The target was an ABM domain-containing protein with this sequence: MIAIFVTFNIKLANLDQFMQASYGDAEGSVGNEPGCFRFDILKDKEVATRVHFYEVYKDQAAVDAHIKYPHYLNWRAEVEDYFENDPQITFMETAEFPIYSSDDLWMQQKHHMVSKIKS

The starting binder was a nanobody, numbered sequentially along its chain: QVQLVESGGGSVQAGGSLRLSCAASGSTSKIYIMGWFRQAPGKEREGVAALSTRGGYTYYANSVKGRFTVSLDNAKNTVYLQMNSLKPEDTALYYCAADIKSLYPNLVAEMYDYWGQGTQVTVSA

Backbone model:
């Protein structure tokens, strides 16, 4: 799987707006993208205006699909002016995250979250 | 309002090398992704390579992986495509493109809003 860790430094005046837009992107990603298995929004414990995303996708085709979805495009357009500086992005490959046949386990947890989002 | 100008195309024999350049100008600060695409006669346009202007991950089409290298000079707003071990099937019109919609390197042509005019690469057997 492909894992992506993104660090944002957000303008203080836009932090609440950034968080609300990001909830929409996270919910859309897990809820509507078959290939998005995880999308966590994480607050930095030391810098109040620093926010991190932890995203997990099946493969590169799933990442390519993510950037075409309306929930991503809407988020991207809104948050364009909220960044204090450029986001820092690290691309990773899961080493032991899915045990060889564990894709079914992650898909089961994703289906639970999709059911909860759509309820 | 971004302008992209490719250069460095030409003719080379199989096994040779070429380096393409793409100079970006205008409102470039919002460009996170630069990509190279190509179109051979009678074929669909295909993605070749992409990178982030903020460093890190590069993404290559399988057909060029290990032979082509995409790189960036941020000071000059210029992206390069180093093409080694060229094959006749690499013959195409090569386009530089800029994506302002995504944060992730990709070969999805629909995401790229700005395109150069292309530079011809011809590889003879």

All structures and outcomes described here were computed, not measured.

The first mutant was built from the starting binder, with proline in place of Asn106 and tyrosine in place of Leu107, both in CDR3. It was predicted to be much the weaker binder. Asn106 had rested against target Ile67, while Leu107 only grazed target Asp64. The mutant could not be placed reliably, perhaps because proline restricted the loop's backbone. The starting design remained the incumbent, the best so far and the parent of the next mutant.

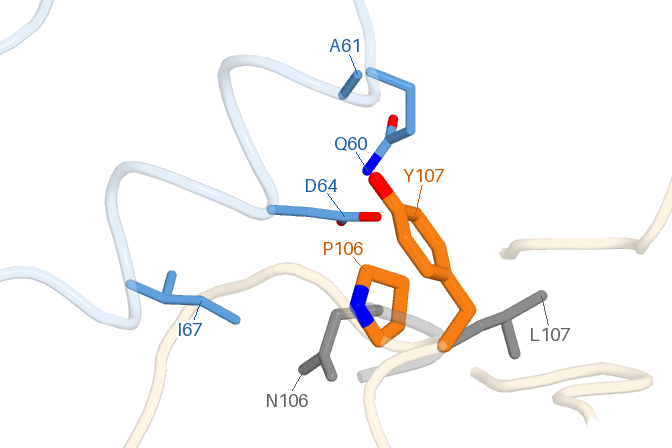
Proline for Asn106 and tyrosine for Leu107, overlaid on the earlier pose, with old side chains gray, new ones orange, and target Gln60, Ala61, Asp64 and Ile67 blue. The close-ups each come from a single predicted structure, whose polar contacts are dashed; the text counts only contacts that most of the models share.

Phenylalanine in place of Leu103, with leucine in place of Tyr104, likely disfavored complex formation. In CDR3, Phe103 reached additional nonpolar target residues, Phe83, Pro87 and Ile89, but lost the backbone hydrogen bond to target Tyr72. Leu104, smaller and lacking a hydroxyl, gave up the target's Val6 and Ile89 and a hydrogen bond to its Glu55.

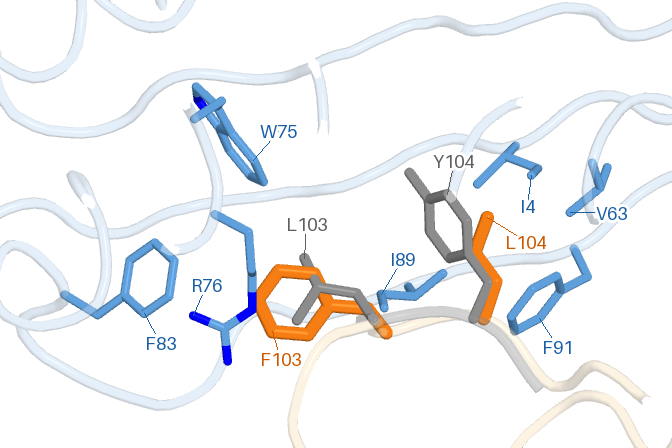
Phenylalanine for Leu103 and leucine for Tyr104, near target Ile4, Trp75 and Phe91.

If tested, lysine in place of Arg54 with arginine in place of Ile100 was expected to come out ahead of the incumbent. Lys54, in CDR2, preserved the salt bridge to target Asp86. In CDR3, Ile100 had scarcely reached target Arg76, whereas Arg100 paired with target Glu80. That new salt bridge plausibly helped, although neither replacement was tried alone. Both were carried forward.

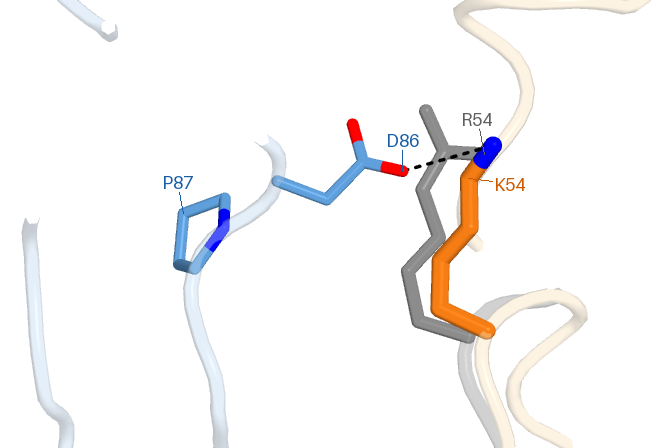
Lysine for Arg54, beside target Asp86 and Pro87.

With histidine in place of Ser102 and valine in place of Leu103, binding was predicted to go down sharply. Ser102 had touched target Ile67, and Leu103 had lain against the target's helical Trp75 and Arg76. No dependable complex emerged, so crowding by histidine and valine's shorter reach were only possible explanations.

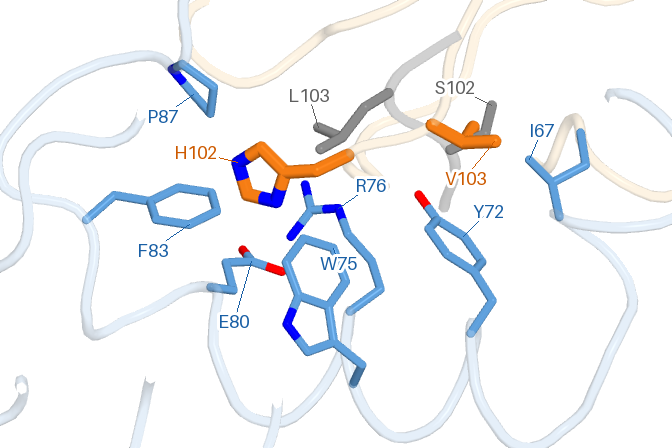
Histidine for Ser102 and valine for Leu103, overlaid on the earlier pose near target Ile67, Tyr72 and Trp75.

Arginine in place of Tyr57 and tyrosine in place of Arg100 seemingly gave a far lower modelled affinity than the incumbent's. Arg57, in CDR2, still met target Phe91, but Tyr100 traded the salt bridge with target Glu80 for a backbone hydrogen bond to target Arg76. Binder Leu103 also lost its bond to target Tyr72, suggesting a shifted loop.

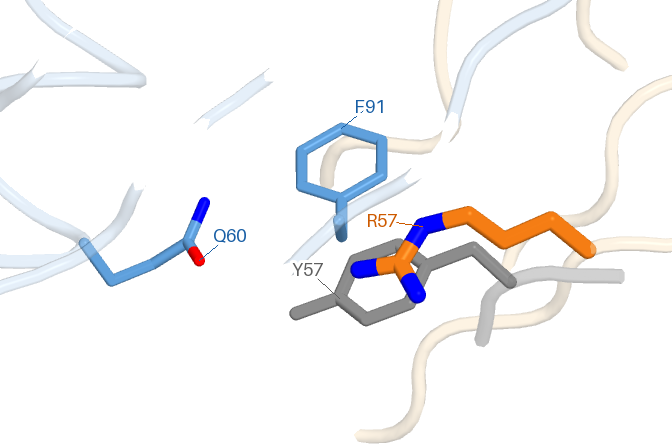
Arginine for Tyr57, beside target Gln60 and Phe91.

A mutant with tryptophan in place of Tyr104 and aspartate in place of Asn106 was built from the incumbent. It was computed to be a far weaker binder, with no trustworthy pose. Tyr104 had sat among nonpolar target side chains while bonding to target Glu55, an arrangement the bulkier tryptophan may not have matched. Asp106 also introduced charge where asparagine had met target Ile67.

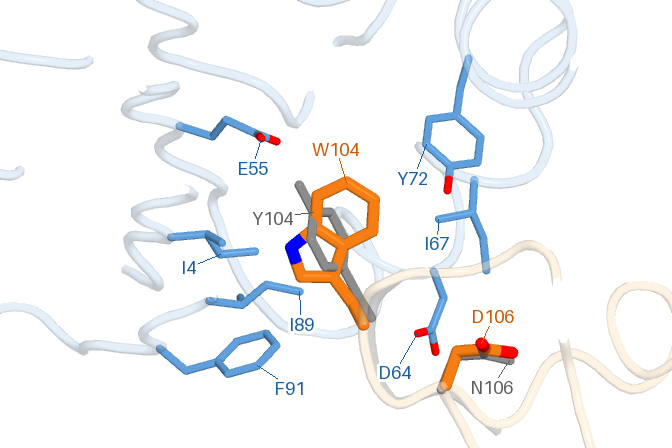
Tryptophan for Tyr104 and aspartate for Asn106, near target Glu55, Asp64 and Ile67.

Arginine in place of Tyr32, with serine in place of Val108, was predicted to disfavor complex formation. Tyr32, in CDR1, had lain against target Asp86 and Pro87. Arg32 formed salt bridges with target Glu80 and Asp86, but approached the target's positive Arg76, and binder Arg100 lost its own bridge. In CDR3, Ser108 exchanged valine's packing for a hydrogen bond to target Lys68.

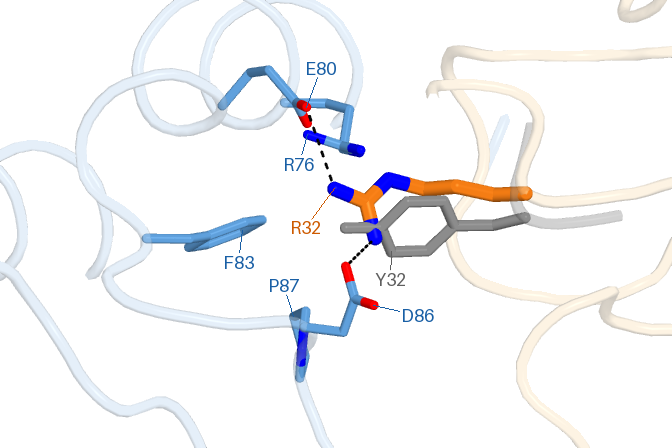
Arginine for Tyr32, near target Arg76, Glu80 and Asp86.

Serine in place of Tyr57 with histidine in place of Lys101 was expected to finish behind the incumbent. Ser57 retained contact with target Phe91. His101, in CDR3, added a backbone hydrogen bond to target Arg76 but left target Leu73, which lysine's long hydrocarbon stem may have suited better.

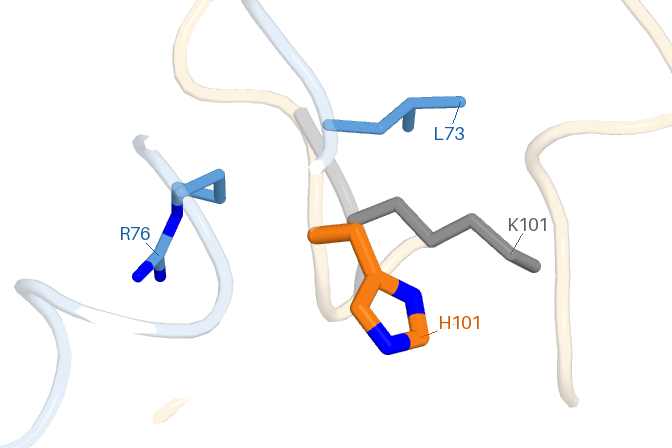
Histidine for Lys101, beside target Leu73 and Arg76.

With arginine in place of both Tyr59 and Tyr104, predicted binding went down. Arg59, in CDR2, gained a salt bridge to target Asp64, and Arg104 another to target Glu55. However, Arg104 no longer touched the target's Val6, Val63 or Ile89. Charge pairing apparently could not substitute for an aromatic ring in these largely nonpolar surroundings.

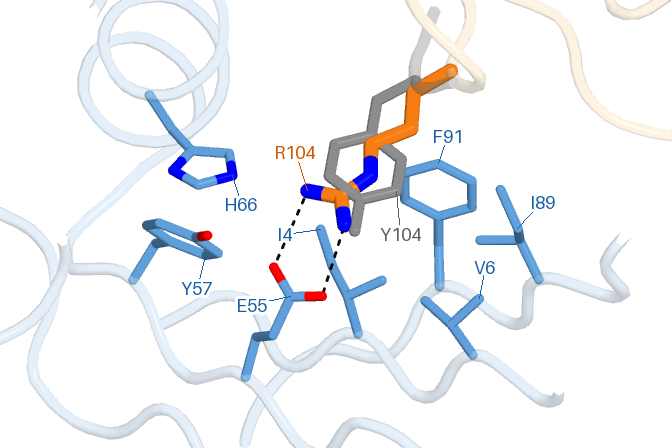
Arginine for Tyr104, among target Ile4, Val6, Glu55 and Phe91.

Proline in place of Tyr32 and glutamine in place of Tyr104 appeared to leave computed affinity far below the incumbent's. The model found no convincing placement. The replacements removed one ring from the target's Asp86–Pro87 loop and another from its nonpolar strand residues, and either loss could have mattered.

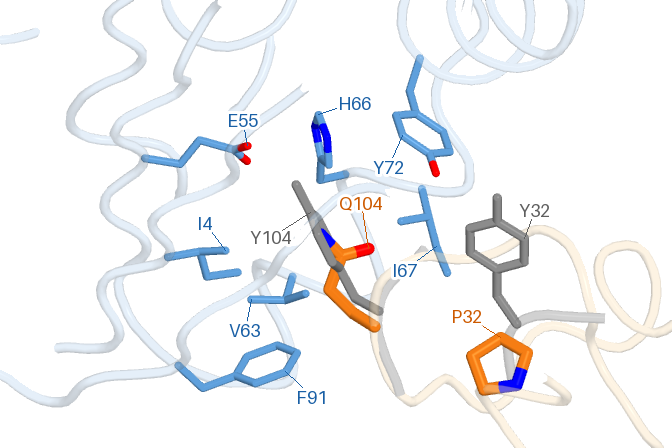
Proline for Tyr32 and glutamine for Tyr104, with target Ile4, Glu55 and Phe91.

The incumbent next received asparagine in place of Leu103 and aspartate in place of Asn106. This mutant was predicted to be much the weaker binder, and its pose was uncertain. Polar asparagine probably suited target Trp75 less well than leucine had, but Asp106, shared with an earlier unsuccessful mutant, was equally suspect.

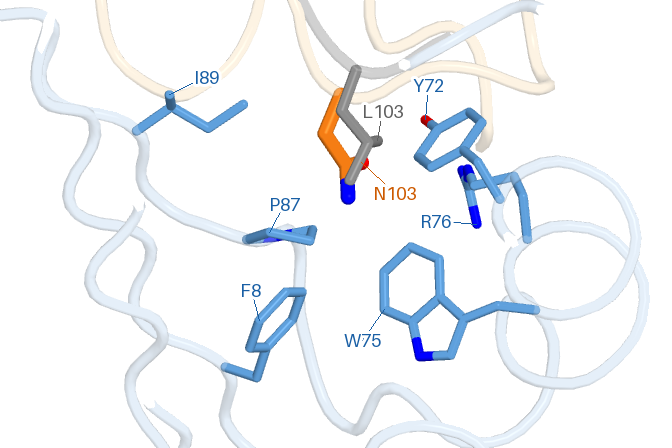
Asparagine for Leu103, near target Tyr72, Trp75 and Arg76.

Threonine in place of Ser102, with serine in place of Val108, likely favored complex formation. Threonine, larger by a methyl group, kept contact with target Ile67 and added target Tyr72. Ser108 again hydrogen-bonded to target Lys68, and binder Tyr59 to target Asp64, although binder Lys101 lost its backbone bond to target Tyr72. Both replacements entered the incumbent. Serine's presence here suggested that Arg32 had been the liability in its earlier pairing.

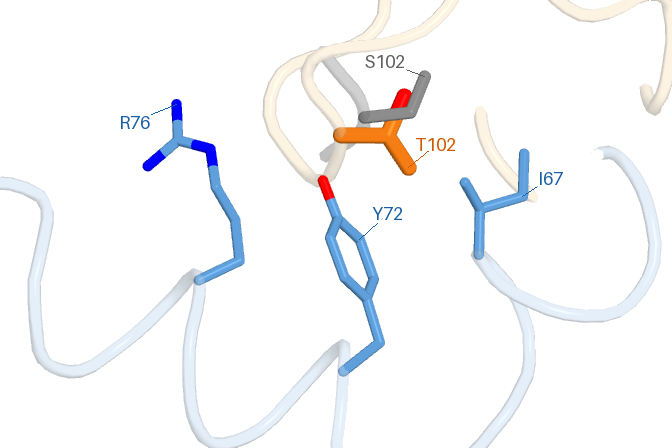
Threonine for Ser102, beside target Ile67, Tyr72 and Arg76.

If tested, glycine in place of Lys54 with isoleucine in place of Thr102 was expected to trail the incumbent. Glycine, having no side chain, forfeited the salt bridge to target Asp86. Isoleucine still met target Ile67 but, despite its greater size, no longer met target Tyr72.

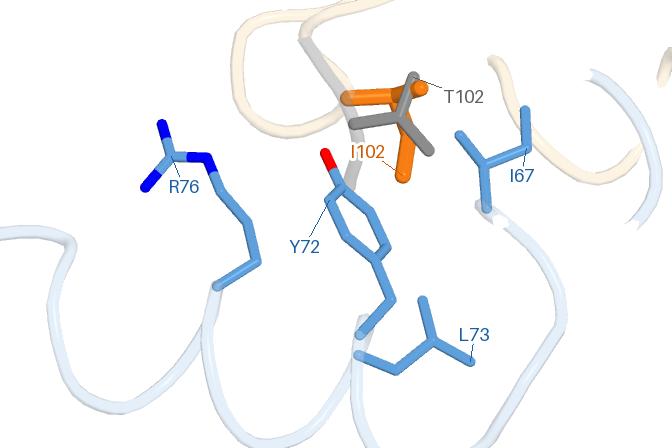
Isoleucine for Thr102, near target Ile67 and Tyr72.

With phenylalanine in place of Ser29 and aspartate in place of Tyr59, binding was predicted to fall steeply. Ser29, in CDR1, had only brushed target Asp86, and phenylalanine found no lasting contact. Asp59 put a negative charge beside target Asp64, where tyrosine had offered packing and a hydrogen bond, so repulsion was a reasonable explanation.

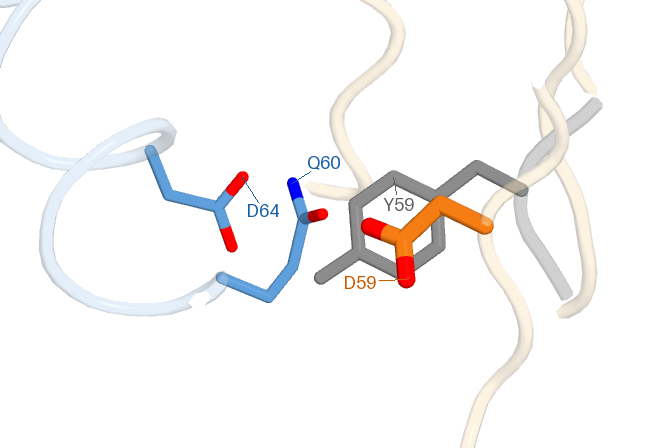
Aspartate for Tyr59, beside target Gln60 and Asp64.

Isoleucine in place of Thr102 and glycine in place of Ser108 seemingly lowered the modelled affinity relative to the incumbent. Ile102 again missed target Tyr72, and Gly108 lacked the hydroxyl to bond with target Lys68. Since isoleucine had both times accompanied a glycine that removed a contact, its own cost remained unclear.

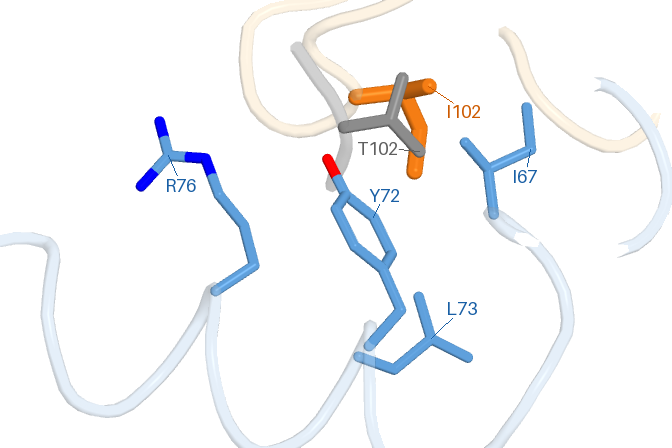
Isoleucine for Thr102, with target Ile67, Tyr72, Leu73 and Arg76.

A mutant with asparagine in place of Tyr59 and methionine in place of Leu103 was built from the incumbent and predicted to be the weaker binder. Flexible Met103 kept leucine's contacts and extended to target Phe8, Phe83, Pro87 and Ile89. The short Asn59, however, hardly reached target Gln60 and Asp64, a loss that may have outweighed any gain.

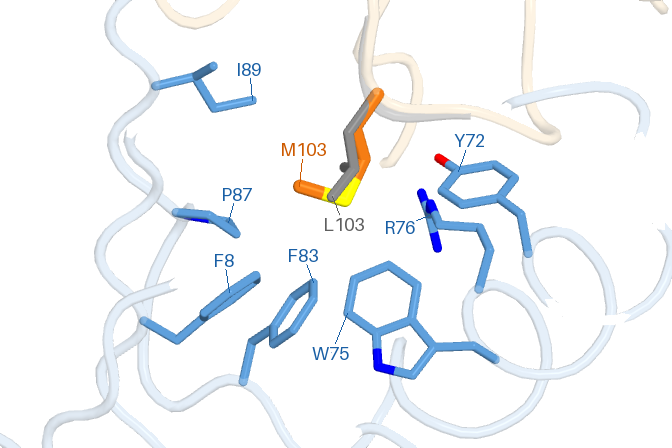
Methionine for Leu103, among target Phe8, Trp75, Phe83 and Ile89.

Asparagine in place of Tyr57, with leucine in place of Met111, was computed to favor complex formation. Asn57 stayed against target Phe91 but lacked tyrosine's hydrogen bond to target Gln60. Leu111, in CDR3, covered target Ile67 and Lys68 as the similarly nonpolar methionine had. The contacts did not explain the improvement. Both replacements were kept.

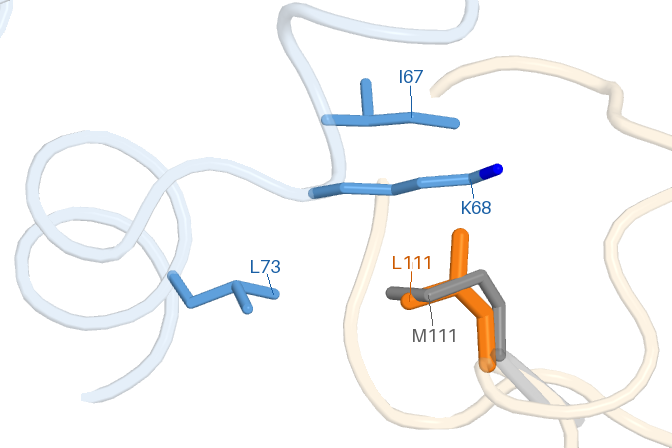
Leucine for Met111, beside target Ile67, Lys68 and Leu73.

Leucine in place of Arg100 with tryptophan in place of Leu103 was expected to come out far behind the incumbent. Uncharged Leu100 could not form the salt bridge to target Glu80. Trp103 touched more of the nonpolar surface but, like phenylalanine earlier, lost the backbone hydrogen bond to target Tyr72, possibly because its bulk displaced the loop.

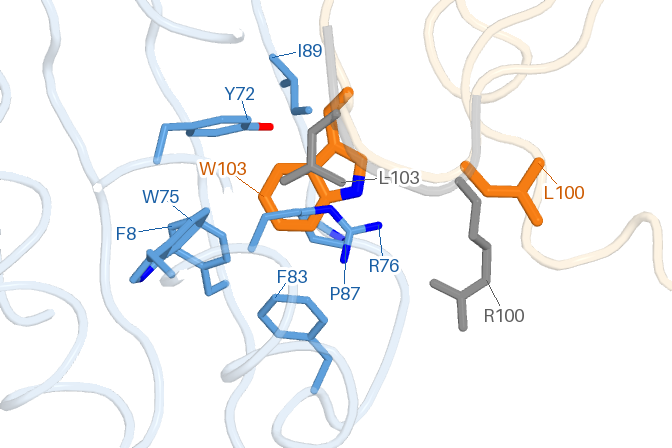
Leucine for Arg100 and tryptophan for Leu103, near target Tyr72, Trp75 and Arg76.

The best design overall carried Lys54, Asn57, Arg100, Thr102, Ser108 and Leu111, and was predicted to bind far better than the starting nanobody, with a confidently modelled interface. Its sequence was: QVQLVESGGGSVQAGGSLRLSCAASGSTSKIYIMGWFRQAPGKEREGVAALSTKGGNTYYANSVKGRFTVSLDNAKNTVYLQMNSLKPEDTALYYCAADRKTLYPNLSAELYDYWGQGTQVTVSA

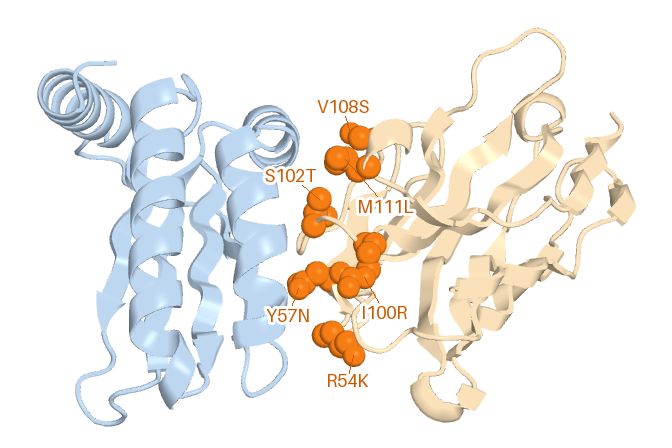
The final complex, with the target pale blue, the binder pale orange and the side chains that differ from the start as orange spheres.

The predictions favored an interface centered on CDR3, although paired replacements left each position's preference an inference. At binder position 104 they favored tyrosine, with its ring against target Ile4, Val6, Ile67, Ile89 and Phe91 and a hydrogen bond to target Glu55. At 103 they favored leucine, resting on target Trp75 and Arg76 with its backbone bonded to target Tyr72. The target helix bearing Ile67 and Lys68 suited the binder's small polar Thr102, Asn106 and Ser108, together with nonpolar Leu111.

Around this core, the predictions favored positive side chains at binder positions 54 and 100, facing target Asp86 and Glu80, and tyrosines at 32 and 59, bonding to target Asp86 and Asp64. They argued against proline or aspartate at 106, negative charge at 59, arginine at 32, large rings at 103, and glycine where a side chain had supplied a polar bond. Extra contacts or salt bridges were not enough in mutants that gave up the fit of binder Leu103 or Tyr104.